# Notes from a binder design run against a Methanosarcina acetyltransferase

The surface we set out to cover is the exposed edge of a β-sheet, together with a neighboring helix and loop that present several aromatic side chains. It belongs to a GNAT family acetyltransferase from Methanosarcina, and the binder is a minibinder of 86 residues. The structures and every effect reported here were computed, not measured: each verdict rests on how a structure prediction model scored the interface. Whether any of these designs really binds is unknown.

Target sequence: MKKLRGDYRIQGEGFENQRHDKLIKYSKNFKKIFYIIKSQNQVVGYSVYYIQLTPTFQGFKKKSVVCSISIDRNFRRKGFGEKLLEESIQEMRLNKIASVLLYVNVNNTSAIKLYEKLGFRIIKETKNICGKNERCYEMELNLV

Starting binder sequence: MRLRFIVINENGESAVVEGESDEPDKSDLVEDVLNGLARAARSLGLSNGSKFHVKVNAEADDEDEREEVVDPILFMLQQYVAYLPN

Co-folded model of the target and the binder:
Amino acid sequence: MKKLRGDYRIQGEGFENQRHDKLIKYSKNFKKIFYIIKSQNQVVGYSVYYIQLTPTFQGFKKKSVVCSISIDRNFRRKGFGEKLLEESIQEMRLNKIASVLLYVNVNNTSAIKLYEKLGFRIIKETKNICGKNERCYEMELNLV
Amino acid sequence: MRLRFIVINENGESAVVEGESDEPDKSDLVEDVLNGLARAARSLGLSNGSKFHVKVNAEADDEDEREEVVDPILFMLQQYVAYLPN
Repeated sequence: MKKLRGDYRIQGEGFENQRHDKLIKYSKNFKKIFYIIKSQNQVVGYSVYYIQLTPTFQGFKKKSVVCSISIDRNFRRKGFGEKLLEESIQEMRLNKIASVLLYVNVNNTSAIKLYEKLGFRIIKETKNICGKNERCYEMELNLV
Repeated sequence: MRLRFIVINENGESAVVEGESDEPDKSDLVEDVLNGLARAARSLGLSNGSKFHVKVNAEADDEDEREEVVDPILFMLQQYVAYLPN
């Protein structure tokens, strides 16, 4: 067992005074969650989320951000993507995740309708997060 | 892993936050310690712009595990204090 002793001088500074790479690294990489979906004992898709802690006056709340959802091309258009997302959301709700965020191209109307059906709402439009030079919606589902 | 944080304001007032976990996944430890540190920051009157001092004692089996847990905790505490209105 190794011992660390440290003495740190800190000033409460907002994100304006912090390097953006540290802000992203430490606020977004707290924990990653992976879910898989199988058909006939074969993995046919996966989803990846990173969990970030967000300050509130009372403490910290957990938010989940969808990094990726991928279904094997031979199993697409069979409802596996929707089922994977639904079950992932149910699991995250049980684990006290406060909300889920995702990003989707504004022209992907079928995906947007699916997300709205699941309770996601469009928060704002942004660019590039869902693909280079793409207009994207940031959508959020509140779980608490 | 065993963690001990002493948070000290400019007046020399302090609060102690401790945590330990034998679990490989340290996320619950980090969350528990951060919420304790949030309470400590409030009790010490810290807010956006405050200068404060943190003494850390950590006992871990791996140096990388220490840095991957302690450094994020200190960064998140700094962000929490910056969030609090003054």

In the modelled complex, the binder's third strand, from Gly49 to Ala58, paired backbone to backbone with the target's edge strand, from Leu4 to Gly12. The binder's first helix lay over the target's Phe30, Phe60 and Lys62. Its second helix crossed the target's Tyr26 and ran on toward the loop at Phe57. The best design at any moment is called the incumbent, and each trial mutated the incumbent of its day.

Trial 1. The mutation was Q79L, on the binder's second helix. Gln79 had made only glancing contact with the target's Gln18 and Leu23. Once Q79L was in the sequence, affinity was predicted to be higher, and the mutant became the incumbent. The new Leu79 packed against the target's Phe15, while the binder's Phe75 and Met76 picked up contacts with the target's Ile24 and Tyr26. The likely reason is polarity: a greasy side chain suits an aromatic neighbor better than an amide does.

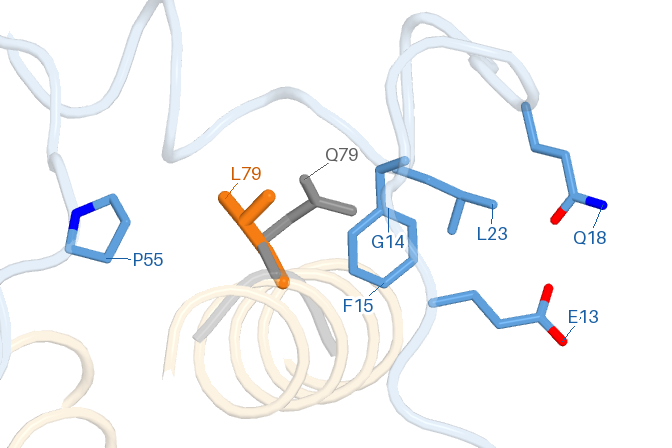
Close-up of Q79L, with the old side chain in gray, the new one in orange and target residues including Phe15, Gln18 and Leu23 in blue. These views use one predicted model apiece and draw its polar contacts as dashes; the text follows the consensus of the predictions, so the two can differ.

Trial 2. Two mutations went in together, H53D and Y80F. His53, on the third strand, had packed on the target's Asp7 and Arg9 and hydrogen-bonded to Arg9. Tyr80, on the second helix, had packed on Gly59 and Phe60, and its side chain had hydrogen-bonded to the backbone of Phe57. The predicted binding outcome for the pair, with the incumbent as the point of comparison, was a large loss, so the incumbent stayed. Asp53 did form a salt bridge with the target's Arg9, but Phe80 lacked the hydroxyl and its hydrogen bond was gone. That may have cost binding, though this trial could not divide the blame.

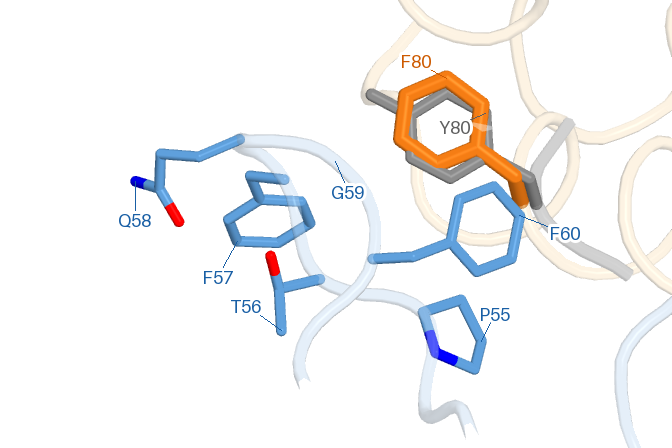
Close-up of Y80F, with the target's Phe57, Gly59 and Phe60 among the residues drawn.

Trial 3. The mutations were R66M and, again, Y80F. Arg66, on the second helix, had packed on the target's Leu4; Tyr80 was in the role just described. For binding to the target, the pair was predicted to be harmful, by a plain margin, and the incumbent was kept. Met66 spread over the target's Lys2, Lys3 and Leu4, which looks like more contact, while Phe80 kept its packing on Gly59 and Phe60 but not the hydrogen bond. The missing hydroxyl is again a candidate, but the two mutations came as a package.

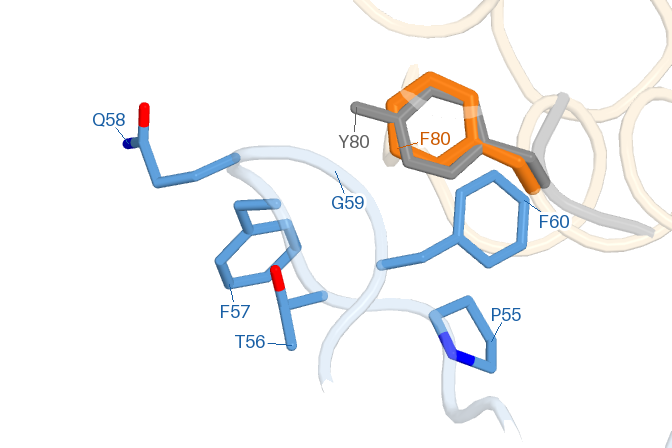
Close-up of Y80F as made alongside R66M, with the target's Phe57, Gly59 and Phe60 among the residues drawn.

Trial 4. This time Y80F went in alone, taking the place of a tyrosine that both packed on the target's loop and hydrogen-bonded to the backbone of Phe57. Once Y80F was in the sequence, predicted affinity was much lower, and the incumbent stood. Phe80 still packed on Gly59 and Phe60, and the binder's Phe75 and Pro85 even gained contacts nearby. What had gone was the hydrogen bond, so the likely reason is that the ring alone could not make up for the polar hydroxyl.

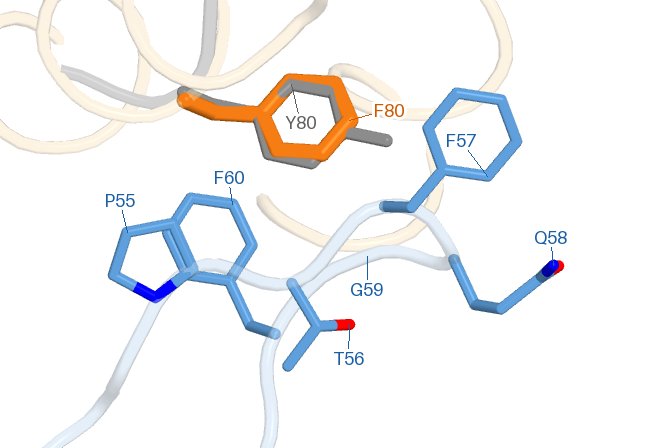
Close-up of Y80F as a single mutation, with the target's Phe57, Gly59 and Phe60 among the residues drawn.

Trial 5. The mutation was A60G, in the loop just after the binder's third strand. Ala60 had held a backbone-to-backbone hydrogen bond with the target's Lys2. The predicted binding outcome for A60G, measured against the incumbent, was a large loss, and the mutation was dropped. The model no longer settled on a placement for the binder, so there were no new contacts to read. Glycine can make the same backbone bond in principle, and the contacts do not explain why so small a change cost so much.

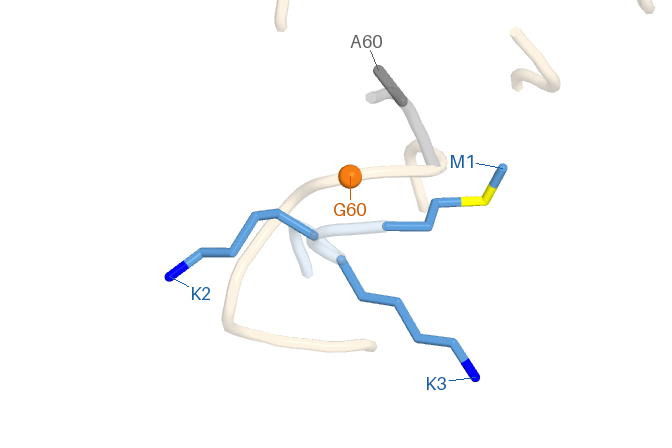
Close-up of A60G, the variant laid onto the earlier design's pose, with the target's Met1, Lys2 and Lys3 drawn.

Trial 6. The mutations were R42H, on the first helix, and M76I, on the second. Arg42 had packed on the target's Phe57 and Gln58, and its side chain had hydrogen-bonded to their backbone. Met76 had packed on the target's Tyr26, Ser27, Leu53 and Phe60. For binding to the target, the pair was predicted to be severely harmful, and the incumbent remained. Again the model found no settled placement. Histidine is shorter than arginine and may not have reached the same loop, but nothing here separates its effect from that of the isoleucine.

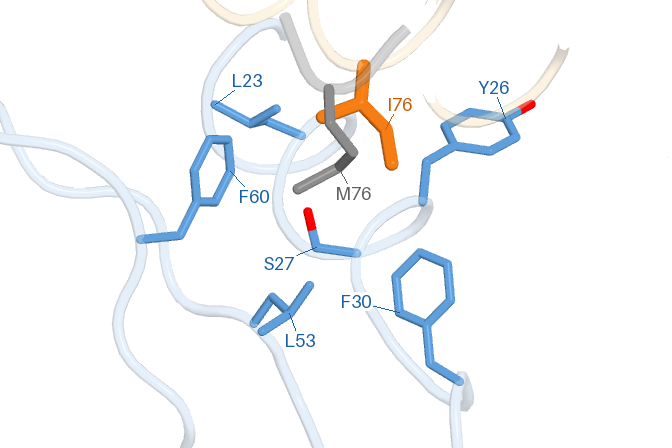
Close-up of M76I, with the target's Tyr26, Leu53 and Phe60 among the residues drawn.

Trial 7. The mutation was V69T, on the second helix, where the backbone of Val69 had hydrogen-bonded to the target's Tyr26. Once V69T was in the sequence, predicted affinity was much lower, and the incumbent held. No reliable placement came back. Threonine is close to valine in size but carries a polar hydroxyl, which may have been unwelcome there; the contacts themselves do not account for the result.

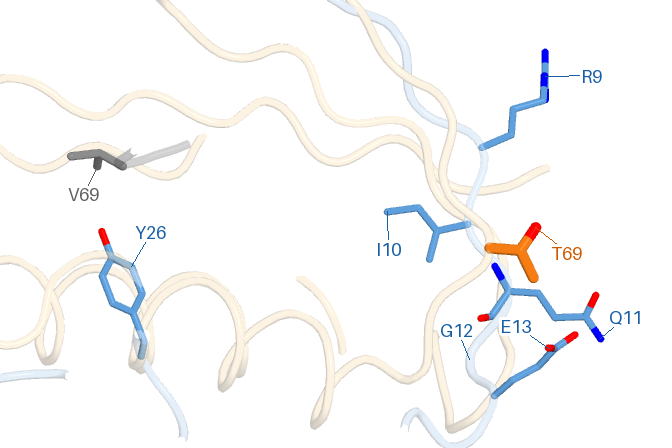
Close-up of V69T, the variant laid onto the earlier design's pose, with the target's Tyr26 among the residues drawn.

Trial 8. The mutations were P72Y and A82G, both on the second helix. Pro72 had packed on the target's Lys25 and Tyr26, and Ala82 on its Gly12 and Glu13. The predicted binding outcome for the pair, against the incumbent, was a gain, and the double mutant took over as the incumbent. Tyr72 now packed on the target's Tyr26, Asn29 and Phe30, while Gly82 made only light contact with the strand end. The binder's Asp25 also formed a salt bridge with the target's Lys31. A large aromatic side chain beside two target aromatics is a plausible source of the gain, but the share owed to A82G is unknown.

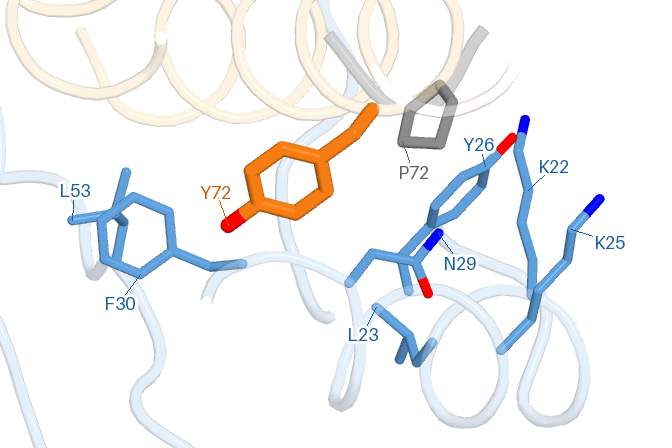
Close-up of P72Y, with the target's Tyr26, Asn29 and Phe30 among the residues drawn.

Trial 9. The mutations were L34F, on the first helix, and D71V, on the second. Leu34 had packed on the target's Phe60, while Asp71 had scarcely brushed Tyr26. For binding to the target, the pair was predicted to be strongly harmful, and the incumbent was unchanged. The model lost its settled placement. Phenylalanine is bulkier than leucine and may have crowded the packing on Phe60, though D71V cannot be excluded as the cause.

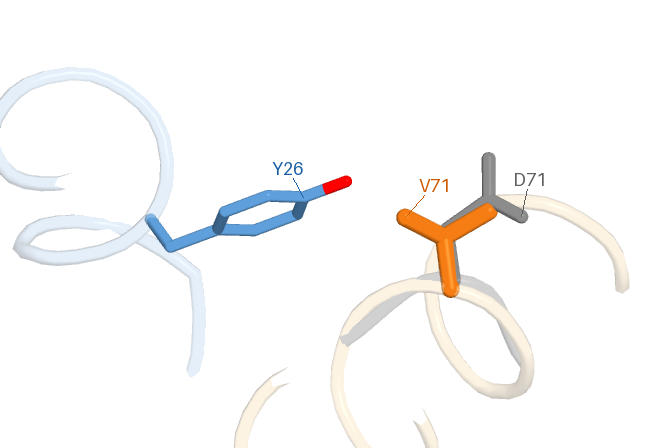
Close-up of D71V, the variant laid onto the earlier design's pose, with the target's Tyr26 drawn.

Trial 10. The mutations were D25N, in a loop, and V56L, on the third strand. Asp25 had made the salt bridge with the target's Lys31. Val56 had packed on the target's Tyr8 and paired with the backbone of Gly6. Once both were in the sequence, predicted affinity was lower, and the incumbent stayed. Leu56 kept the pairing and added contact with Leu4, but Asn25 had no lasting contact with the target. Losing the charge that faced Lys31 is the likelier fault, though the mutations were not tested apart.

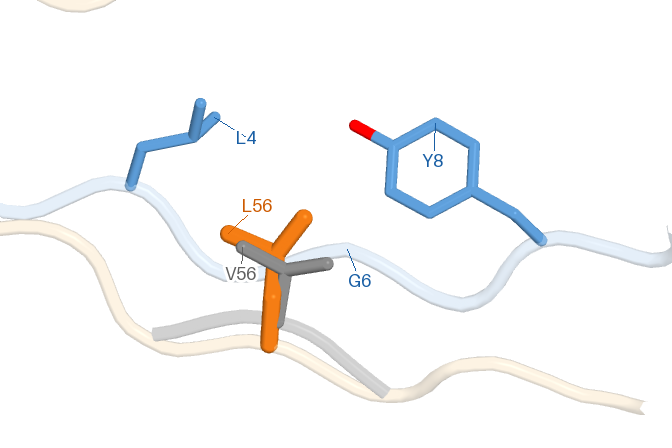
Close-up of V56L, with the target's Leu4, Gly6 and Tyr8 drawn.

Trial 11. Y80F returned, now in the newer incumbent. Tyr80 had packed on the target's Pro55, Gly59 and Phe60, with its side chain hydrogen-bonded to the backbone of Phe57. The predicted binding outcome for Y80F, with the incumbent as the yardstick, was a large loss, and the tyrosine was kept. Phe80 packed on the same three residues without the hydrogen bond. The salt bridge between the binder's Asp25 and the target's Lys31 also disappeared. The missing hydroxyl remains the simplest explanation.

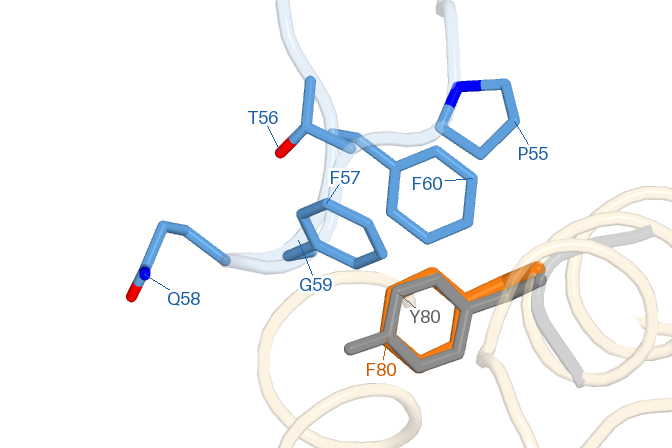
Close-up of Y80F in the newer design, with the target's Pro55, Phe57, Gly59 and Phe60 among the residues drawn.

Trial 12. The mutations were N57D, on the third strand, and L79Q, which restored the starting residue at that position. Asn57 had lightly touched the target's Leu4 and Arg5; Leu79 had packed on Gly14 and Phe15. For binding to the target, the pair was predicted to be harmful, and the incumbent was retained. Asp57 gained a salt bridge with the target's Arg5, and Gln79 still packed on Phe15. Putting a polar amide back against that aromatic ring may have outweighed the new salt bridge, but the pair was not split.

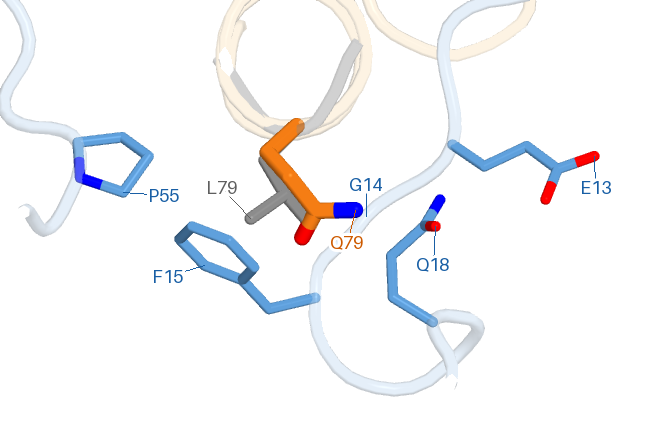
Close-up of L79Q, with the target's Gly14 and Phe15 among the residues drawn.

Trial 13. The mutation was D25E, at the loop aspartate that had bridged to the target's Lys31. Once D25E was in the sequence, predicted affinity was much lower, and the incumbent stood. Glu25 only grazed Lys31, although the binder's Glu63 gained a salt bridge with the target's Lys2. Since glutamate carries the same charge, its extra length is the likely problem: here, charge alone did not seem to be enough.

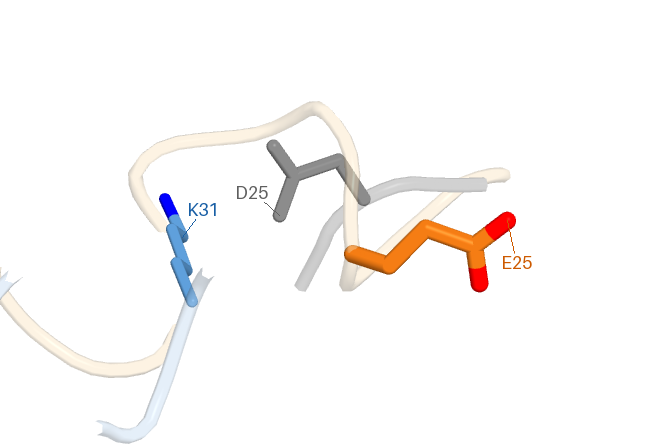
Close-up of D25E, with the target's Lys31 drawn.

Trial 14. The mutations were S27R, on the first helix, and E59Q, on the third strand. Ser27 had packed on the target's Phe30 and Lys31, and Glu59 on its Lys3. The predicted binding outcome for the pair, compared with the incumbent, was a large loss, and neither mutation was kept. Arg27 and Gln59 still touched those same residues. Both changes, however, made the binder less negative beside target lysines, and that poorer charge match may be the reason.

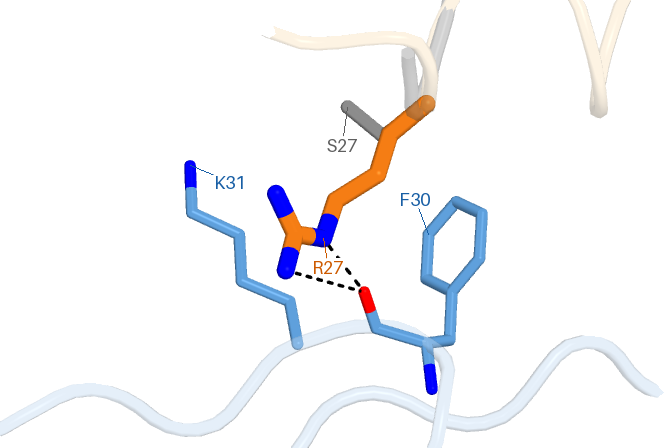
Close-up of S27R, with the target's Phe30 and Lys31 drawn.

Trial 15. The mutation was R66M, now on its own. The side chain of Arg66 had hydrogen-bonded to the backbone of the target's Lys2 and packed on Leu4. For binding to the target, R66M was predicted to be inconsequential, and the incumbent was left as it was. Met66 gave up the hydrogen bond but packed on Lys2, Lys3 and Leu4. Wider nonpolar contact probably offset the lost polar one.

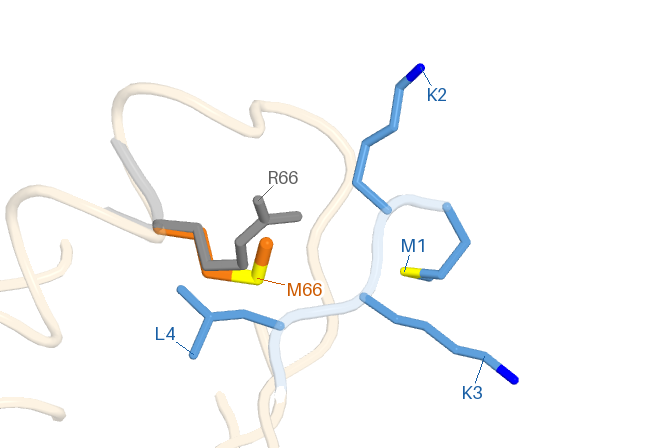
Close-up of R66M, with the target's Lys2, Lys3 and Leu4 among the residues drawn.

Trial 16. The mutations were A58Y, on the third strand, and G82T, on the second helix. Ala58 had paired with the backbone of the target's Leu4, and Gly82 had sat lightly against Gly12, Glu13 and Gly14. Once both were in the sequence, predicted affinity was lower, and the incumbent remained. Tyr58 kept the pairing and packed on Leu4, and Thr82 packed on Gly12 and Glu13. Even so, contacts made elsewhere by the binder's Glu31, Gly49 and Arg66 were lost. The added bulk may have disturbed them, but which mutation was responsible is open.

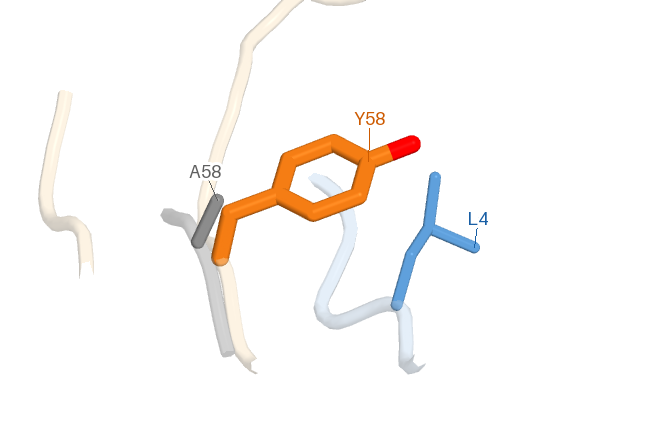
Close-up of A58Y, with the target's Leu4 drawn.

The best design overall was therefore the one from trial 8, which carries Q79L, P72Y and A82G and was predicted to bind far better than the starting design.

Final binder sequence: MRLRFIVINENGESAVVEGESDEPDKSDLVEDVLNGLARAARSLGLSNGSKFHVKVNAEADDEDEREEVVDYILFMLQLYVGYLPN

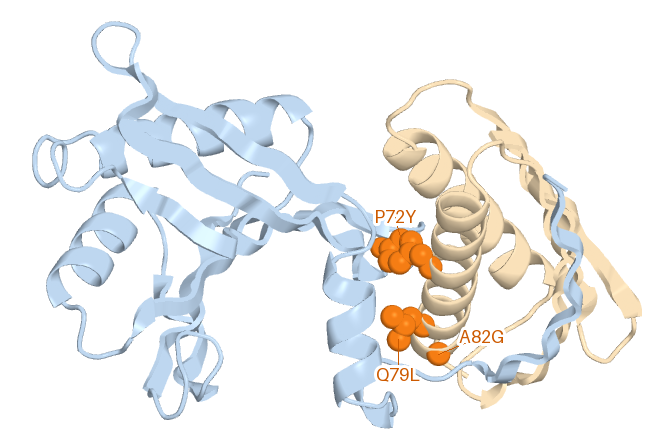
The whole final complex, with the target in pale blue, the binder in pale orange and the side chains that differ from the start as orange spheres.

What does this target want from a binder? The predictions favor a strand that pairs with the target's edge from Leu4 to Gly12, flanked by two helices that cover its aromatic residues. Position 80 gave the clearest lesson. It favors tyrosine, which combines a ring for Gly59 and Phe60 with a hydroxyl for the backbone of Phe57; phenylalanine was predicted to be worse in every trial, twice as the only change. Position 79 favors a nonpolar side chain against Phe15. Position 72 appears to favor a large aromatic one near Tyr26 and Phe30, although that rests on a paired trial. Position 25 favors aspartate facing Lys31, and the longer glutamate was no substitute.

Some positions call for restraint. Ala60 and Val69 were each predicted to tolerate even a small change badly, for reasons the contacts do not show. Position 66 is more forgiving, with arginine and methionine predicted to be about equal. Arg42, Leu34 and Met76 are best left alone until they are tested singly, since they changed only in pairs that fared badly. The predictions also advise against adding positive charge near Lys31 or removing negative charge near Lys3, and against adding bulk at positions 58 and 82, though in both cases the evidence comes from mutations made together.